# Changing a minibinder against a PepSY domain-containing protein

The target was a PepSY domain-containing protein from a Candidatus Bathyarchaeota archaeon, possibly a single domain of it: MSVPYGRYEEAYKAIHSALSNISAPPPGKKVTKLEFSWNVDGSVHTIKFYEGTELLFTLTFDWNVDGTLKNVVRS

The starting design was an 80-residue minibinder: SEEEEVKAFMKENGLEEKIKKLPPELQEKVREKVKEFYILVSGKGKSAEEKKAGAKKFGDKLLSSKDPELIKAFIALFIQ

Backbone model:
């Protein structure tokens, strides 16, 4: 490794790594519209995120039988 | 309690592990956004209309946010 270890260098790398690992929406894109779909009981099934007419990503919701949220998956 | 429900949701989805990788100044902001999200969308004890209103209100809060790095970090939590 050619880069010396130091607390400033380590902090800088950690900040950049964290920002690089958490990227949504895709780089250079801006969310301008949401589209919801609903389960029969009124709970949200999906939220689709758009830039204009371009679908950027979707959040899909899974619910427990008691109405609490089980998980959410981005695709 | 709602706090316990939020913690269970975060634990079941591994969200705390992802949040701990964030810069310290974002970590608490993201936790607060997760709590707000959960409370608004949770269906427990709500009518169908209340569930829809909560999900739409959360969507509106996302679109109106003035902190794009916070929103990017929040959405990225759900990448599986």
């Amino acid at each position: 490794m050619s880069v010396p270890y130091g607390r400033y260098e380590e902090a800088y790398k950690a900040i950049h790594s964290a920002l690089s690992n958490i990227s949504a929406p895709p780089p250079g894109k801006k969310v301008t519209k949401l589209e919801f779909s609903w389960n029969v009981d009124g709970s949200v099934h999906t939220i689709k995120f758009y830039e204009g007419t371009e679908l950027l990503f979707t959040l899909t919701f899974d619910w427990n039988v008691d109405g609490t949220l089980k998980n959410v998956v981005r695709s | 309690s709602e706090e316990e429900e939020v913690k269970a949701f975060m634990k079941e989805n591994g969200l705390e592990e992802k949040i701990k990788k964030l810069p310290p100044e974002l970590q608490e902001k993201v936790r607060e956004k997760v709590k707000e999200f959960y409370i608004l969308v949770s269906g427990k004890g709500k009518s169908a209309e209340e569930k829809k209103a909560g999900a739409k209100k959360f969507g509106d809060k996302l679109l109106s946010s003035k902190d794009p790095e916070l929103i990017k970090a929040f959405i990225a939590l759900f990448i599986q």

The site lay mostly on the target's strands, where Leu34, Phe36, Trp38, Phe49, Phe57, Phe61, Trp63 and Val72 offered a broad hydrophobic surface to the binder's helices. Target loops around Asp41 and Gly67 supplied polar partners.

All structures and effects on binding described here were computed, and none was measured. Each round altered the template, meaning the best design up to that point.

## Round 1: A48E

The A48E variant underperformed badly in silico and was set aside. Binder Ala48, in helix 4, had only grazed target Asp41 and Gly42. The variant could not be placed reliably on the target, but a longer side chain may have crowded this loop.

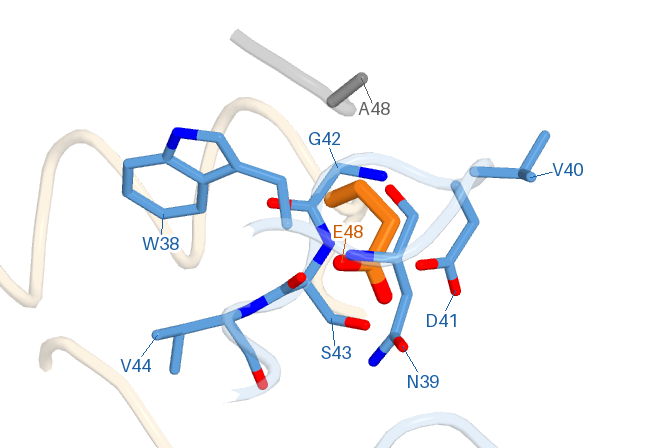
A48E overlaid on the template's pose, with the old side chain gray, the new one orange and target residues, including Asp41 and Gly42, blue. The close-ups each come from a single predicted structure, whose polar contacts are dashed; the description keeps to bonds found in a majority of the models.

## Round 2: A73Y

With A73Y the design was far more likely to bind, by the model, and it became the template. Binder Ala73, in helix 5, had brushed target Ile22. The tyrosine found no steady partner, and binder Leu22 and Ala76 lost their packing against that isoleucine, so the contacts did not explain the gain.

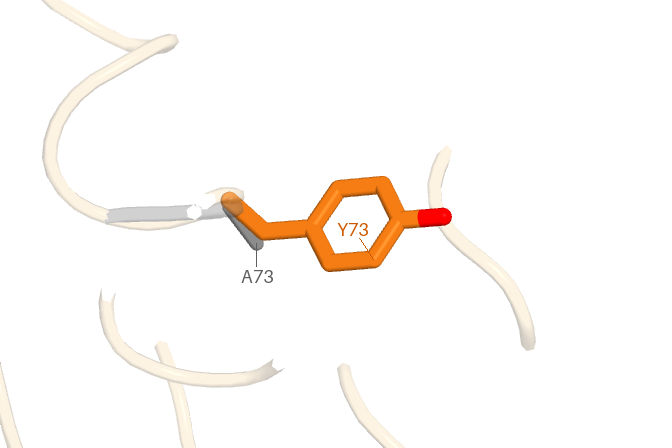
A73Y, with the earlier binder overlaid on the new pose and no target residue near enough to draw.

## Round 3: K44Q and K66M

Together, K44Q and K66M greatly underperformed in silico, and neither was kept. Both lay in binder loops, where Lys44 had rested against target Thr68 and Lys66 had lacked a stable contact. The variant had no dependable pose, and the effects of the two changes could not be separated.

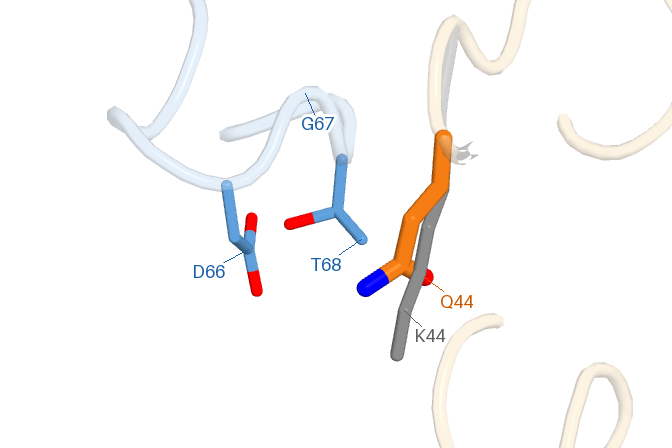
K44Q overlaid on the template's pose, beside target Asp66, Gly67 and Thr68.

## Round 4: S42G

S42G made binding much less likely, by the model, and was dropped. Binder Ser42 had lightly touched target Trp63, Gly67 and Thr68. The variant's placement was uncertain, but glycine allows more backbone motion and may have loosened this binder loop.

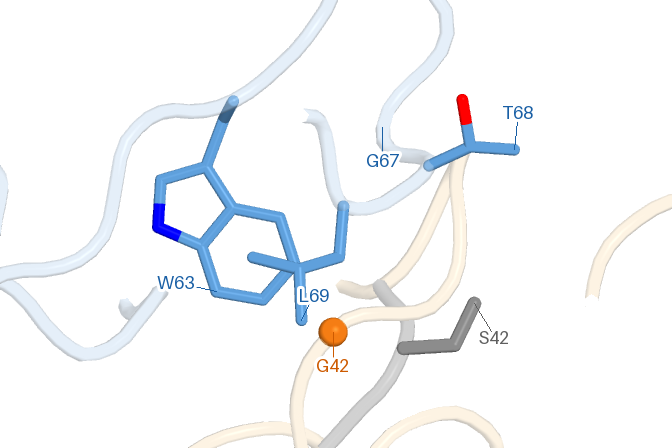
S42G overlaid on the template's pose, near target Trp63, Gly67, Thr68 and Leu69.

## Round 5: K44T

The template far outperformed K44T in silico and was retained. Where binder Lys44 had packed against target Thr68, threonine only skimmed Gly67 and Thr68. The short, branched side chain probably could not replace lysine's long, flexible one.

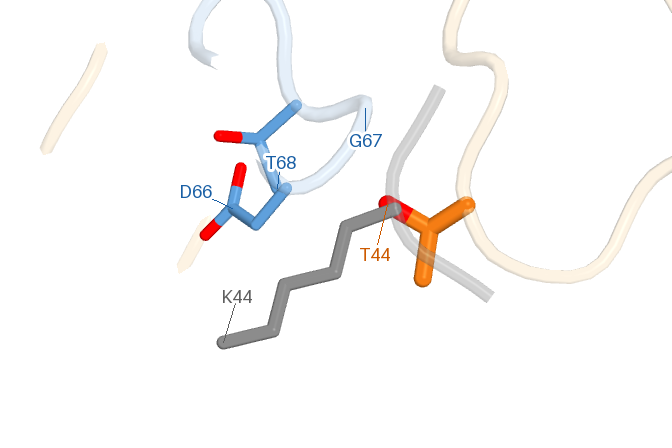
K44T beside target Asp66, Gly67 and Thr68.

## Round 6: E5I and G43S

The pair E5I and G43S was discarded after underperforming heavily in silico. Binder Glu5, in helix 1, had leaned on target Thr68, which isoleucine scarcely reached. Binder Gly43 had shared a backbone hydrogen bond with target Gly67, which serine did not keep. Elsewhere, binder Glu12 left target Lys70, and binder Ala76 met target Leu19. The loop may need a backbone shape that suits glycine, although neither change was tested alone.

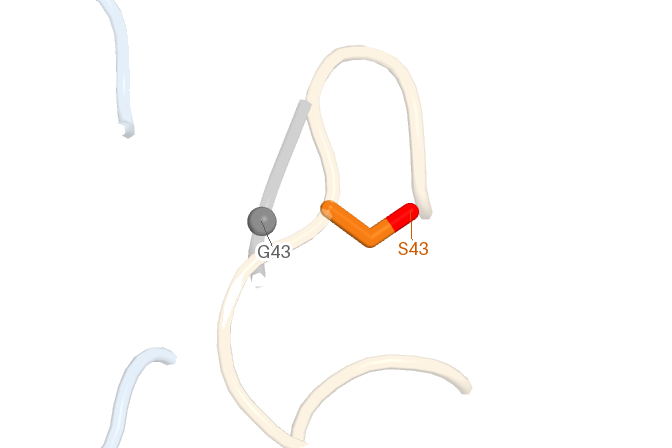
G43S, with the earlier binder overlaid on the new pose and no target residue near enough to draw.

## Round 7: K51L

By the model, K51L left the design far less likely to bind, so the lysine stayed. From helix 4, binder Lys51 had formed a salt bridge with target Asp41, hydrogen-bonded to its backbone and lain against Gly42 and Ser43. No reliable complex emerged with leucine, plausibly because its side chain can supply neither polar interaction.

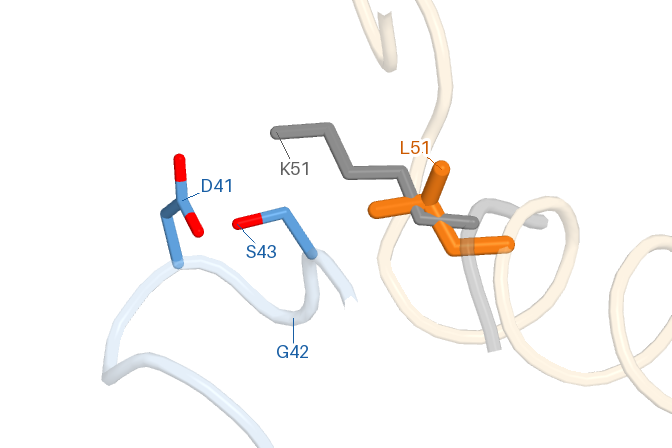
K51L overlaid on the template's pose, beside target Asp41, Gly42 and Ser43.

## Round 8: F9I

F9I underperformed by a wide margin in silico and was not kept. Binder Phe9, in helix 1, had stretched across target Leu69, Lys70, Asn71 and Val72. The variant's pose was unresolved, but the smaller isoleucine presumably could not cover that stretch as a flat ring did.

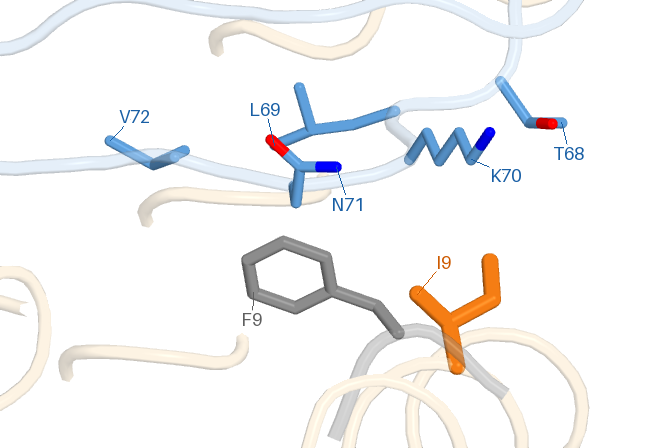
F9I overlaid on the template's pose, along target Thr68 to Val72.

## Round 9: K44Y

The K44Y design was much less likely to bind, by the model, and the template stood. No trustworthy pose showed whether the packing of binder Lys44 on target Thr68 had been replaced. With both a small and an aromatic substitute faring poorly, lysine's flexibility or charge seemed to matter.

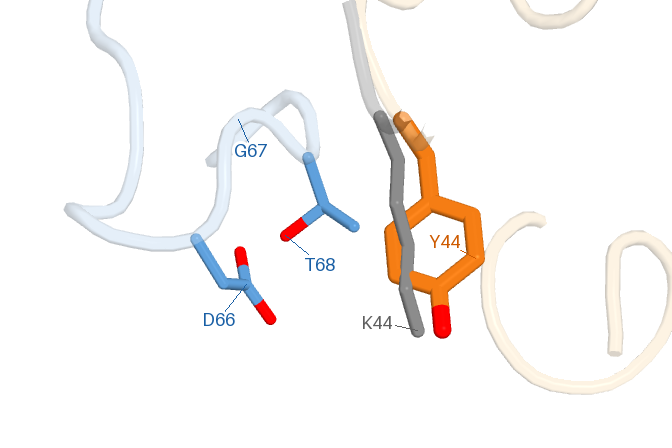
K44Y overlaid on the template's pose, beside target Asp66, Gly67 and Thr68.

## Round 10: G59Y

G59Y sharply underperformed in silico and was left behind. Binder Gly59, in helix 4, had made only glancing contact with target Leu34 and Phe36, whereas tyrosine packed against Phe36, Ile47 and Phe49. However, the binder shifted, its Leu62 losing target Phe49 as its Val41 gained target Phe61. The ring may have wedged apart surfaces that already fitted.

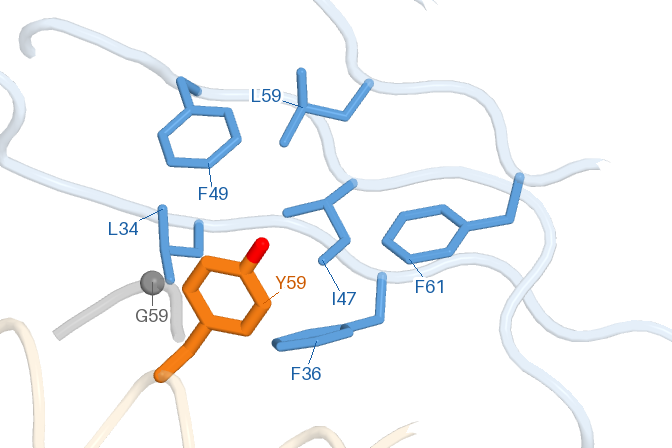
G59Y among target Leu34, Phe36, Ile47, Phe49, Leu59 and Phe61.

## Round 11: I75E

I75E left the design about as likely to bind, by the model, and was not adopted. Binder Ile75, in helix 5, had contacted target Ala24 and Phe57. Glutamate kept Phe57 and added packing and a salt bridge with target Arg74, while the pose moved and binder Ala55 lost target Val44. The new charge pair may simply have offset the lost hydrophobic contact.

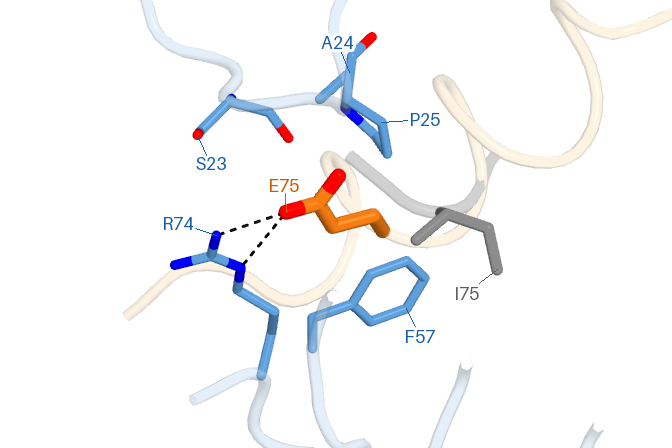
I75E near target Ala24, Phe57 and Arg74, with the earlier binder overlaid on the new pose.

## Round 12: N13F

In silico, N13F underperformed severely, leaving the template in place. Binder Asn13, in helix 1, had hydrogen-bonded to the backbone of target Lys70 and rested on Asn71. Phenylalanine lay against target Leu69 and Asn71 but could not make that bond, a likely cost. In the altered pose, binder Ile79 gained target Ser23, but binder Glu5 lost target Thr68, and binder Phe9 lost target Lys70 and Asn71.

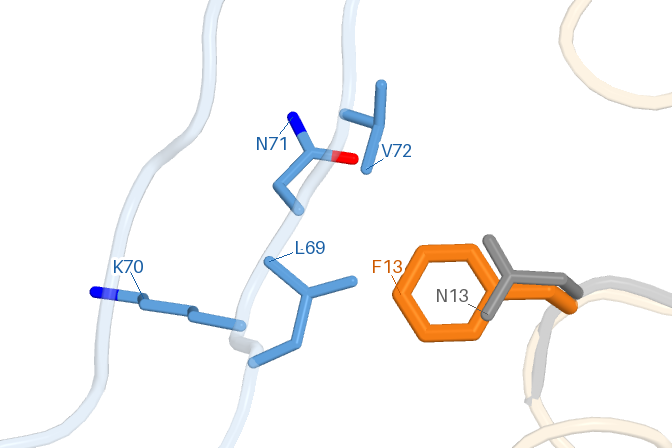
N13F along target Leu69 to Val72, with the earlier binder overlaid on the new pose.

## Round 13: F37M

F37M outperformed the template in silico and was carried forward with A73Y. Binder Phe37, in helix 3, had engaged target Phe61, Leu69 and Val72, of which methionine kept only Val72. The binder resettled, bringing its Val41 onto target Phe61, while its Phe9 and Glu12 lost target Val72 and Lys70, respectively. A flexible hydrophobic side chain perhaps let the helix seat better, though the contacts alone did not establish this.

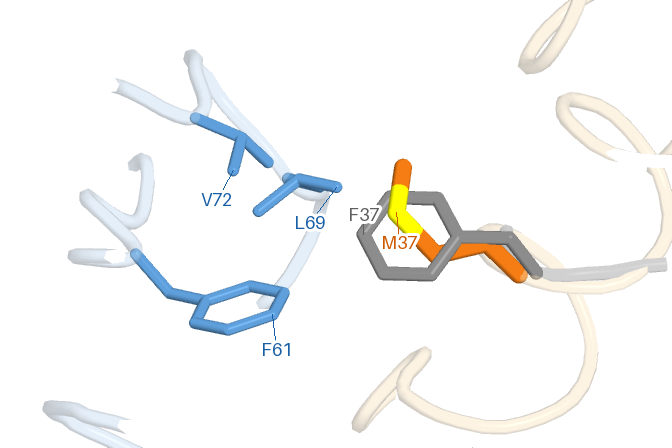
F37M near target Phe61, Leu69 and Val72, with the earlier binder overlaid on the new pose.

## Round 14: K72N

K72N roughly matched the template in silico and did not replace it. Binder Lys72, in helix 5, had packed against target Ser23, whereas asparagine merely brushed Ser23, Ala24 and Pro25. That packing apparently contributed little.

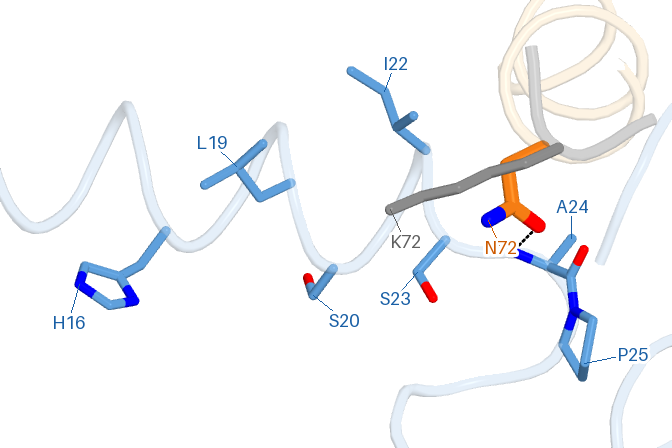
K72N near target Ile22, Ser23, Ala24 and Pro25.

## Round 15: N13T

Binding became far less likely with N13T, by the model, and the change was dropped. The variant could not be positioned with confidence. Threonine is polar but shorter than binder Asn13, so it may, like phenylalanine, have missed the hydrogen bond to the backbone of target Lys70.

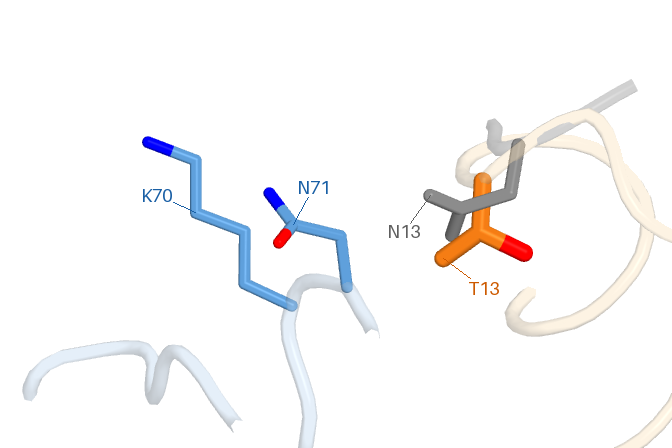
N13T overlaid on the template's pose, beside target Lys70 and Asn71.

## Round 16: A48Q

A48Q greatly underperformed in silico and was set aside. Binder Ala48 had sat just within reach of target Asp41 and Gly42, and glutamine gave no credible pose. Because this neutral residue fared poorly, as glutamate had, size was a likelier cause than charge repulsion alone.

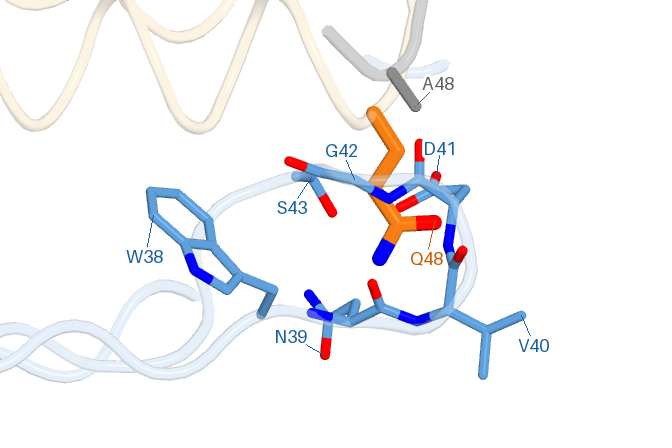
A48Q overlaid on the template's pose, beside target Trp38 to Ser43.

## Round 17: K66W and F78Y

Combining K66W and F78Y made the design more likely to bind, by the model, and both were kept. Binder Trp66, like the lysine before it, had no lasting target contact. In helix 5, binder Tyr78 preserved phenylalanine's packing on target Val72, Val73 and Arg74 and its backbone hydrogen bond with Arg74, and it also reached Leu59.

Elsewhere, binder Phe9 regained target Val72, binder Met37 traded target Val72 for Phe61, binder Lys44 gained a backbone hydrogen bond with target Gly67, and binder Lys56 lost target Phe36. Neither change could be credited alone.

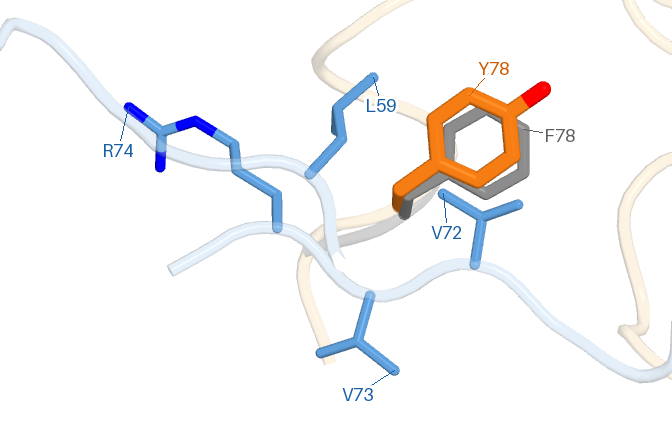
F78Y among target Leu59, Val72, Val73 and Arg74.

## The resulting design

The best design carried F37M, K66W, A73Y and F78Y, and it far outperformed the start in silico. Its interface was predicted with confidence, and binder Tyr73 now rested against target Ile22.

Its sequence was: SEEEEVKAFMKENGLEEKIKKLPPELQEKVREKVKEMYILVSGKGKSAEEKKAGAKKFGDKLLSSWDPELIKYFIALYIQ

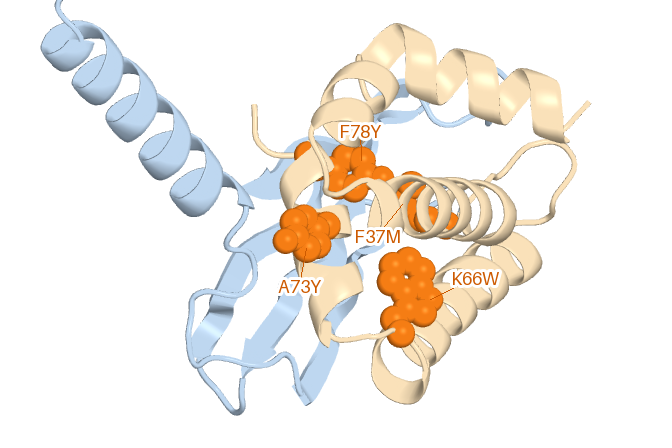
The whole final complex, with the target pale blue, the binder pale orange and the side chains from F37M, K66W, A73Y and F78Y as orange spheres.

## What this target wants from a binder

The predictions favored hydrophobic cover for the target's strands. On the binder, that meant an aromatic ring at position 9, methionine over phenylalanine at 37, and nonpolar packing from Val41, Ala55, Leu62, Leu63 and the ring at 78. Tyrosine was strongly preferred to alanine at 73, for unclear reasons, while 72 and 75 each tolerated the polar replacement tried.

They also favored specific polar anchors: binder Asn13 for the backbone of target Lys70, binder Lys51 for target Asp41, and an unchanged binder loop of Ser42, Gly43 and Lys44 beside target Gly67 and Thr68. The changes to avoid, by the model, were replacing those anchors, removing the ring at binder position 9, and adding bulk at binder Ala48 or Gly59, even when a larger side chain made new contacts.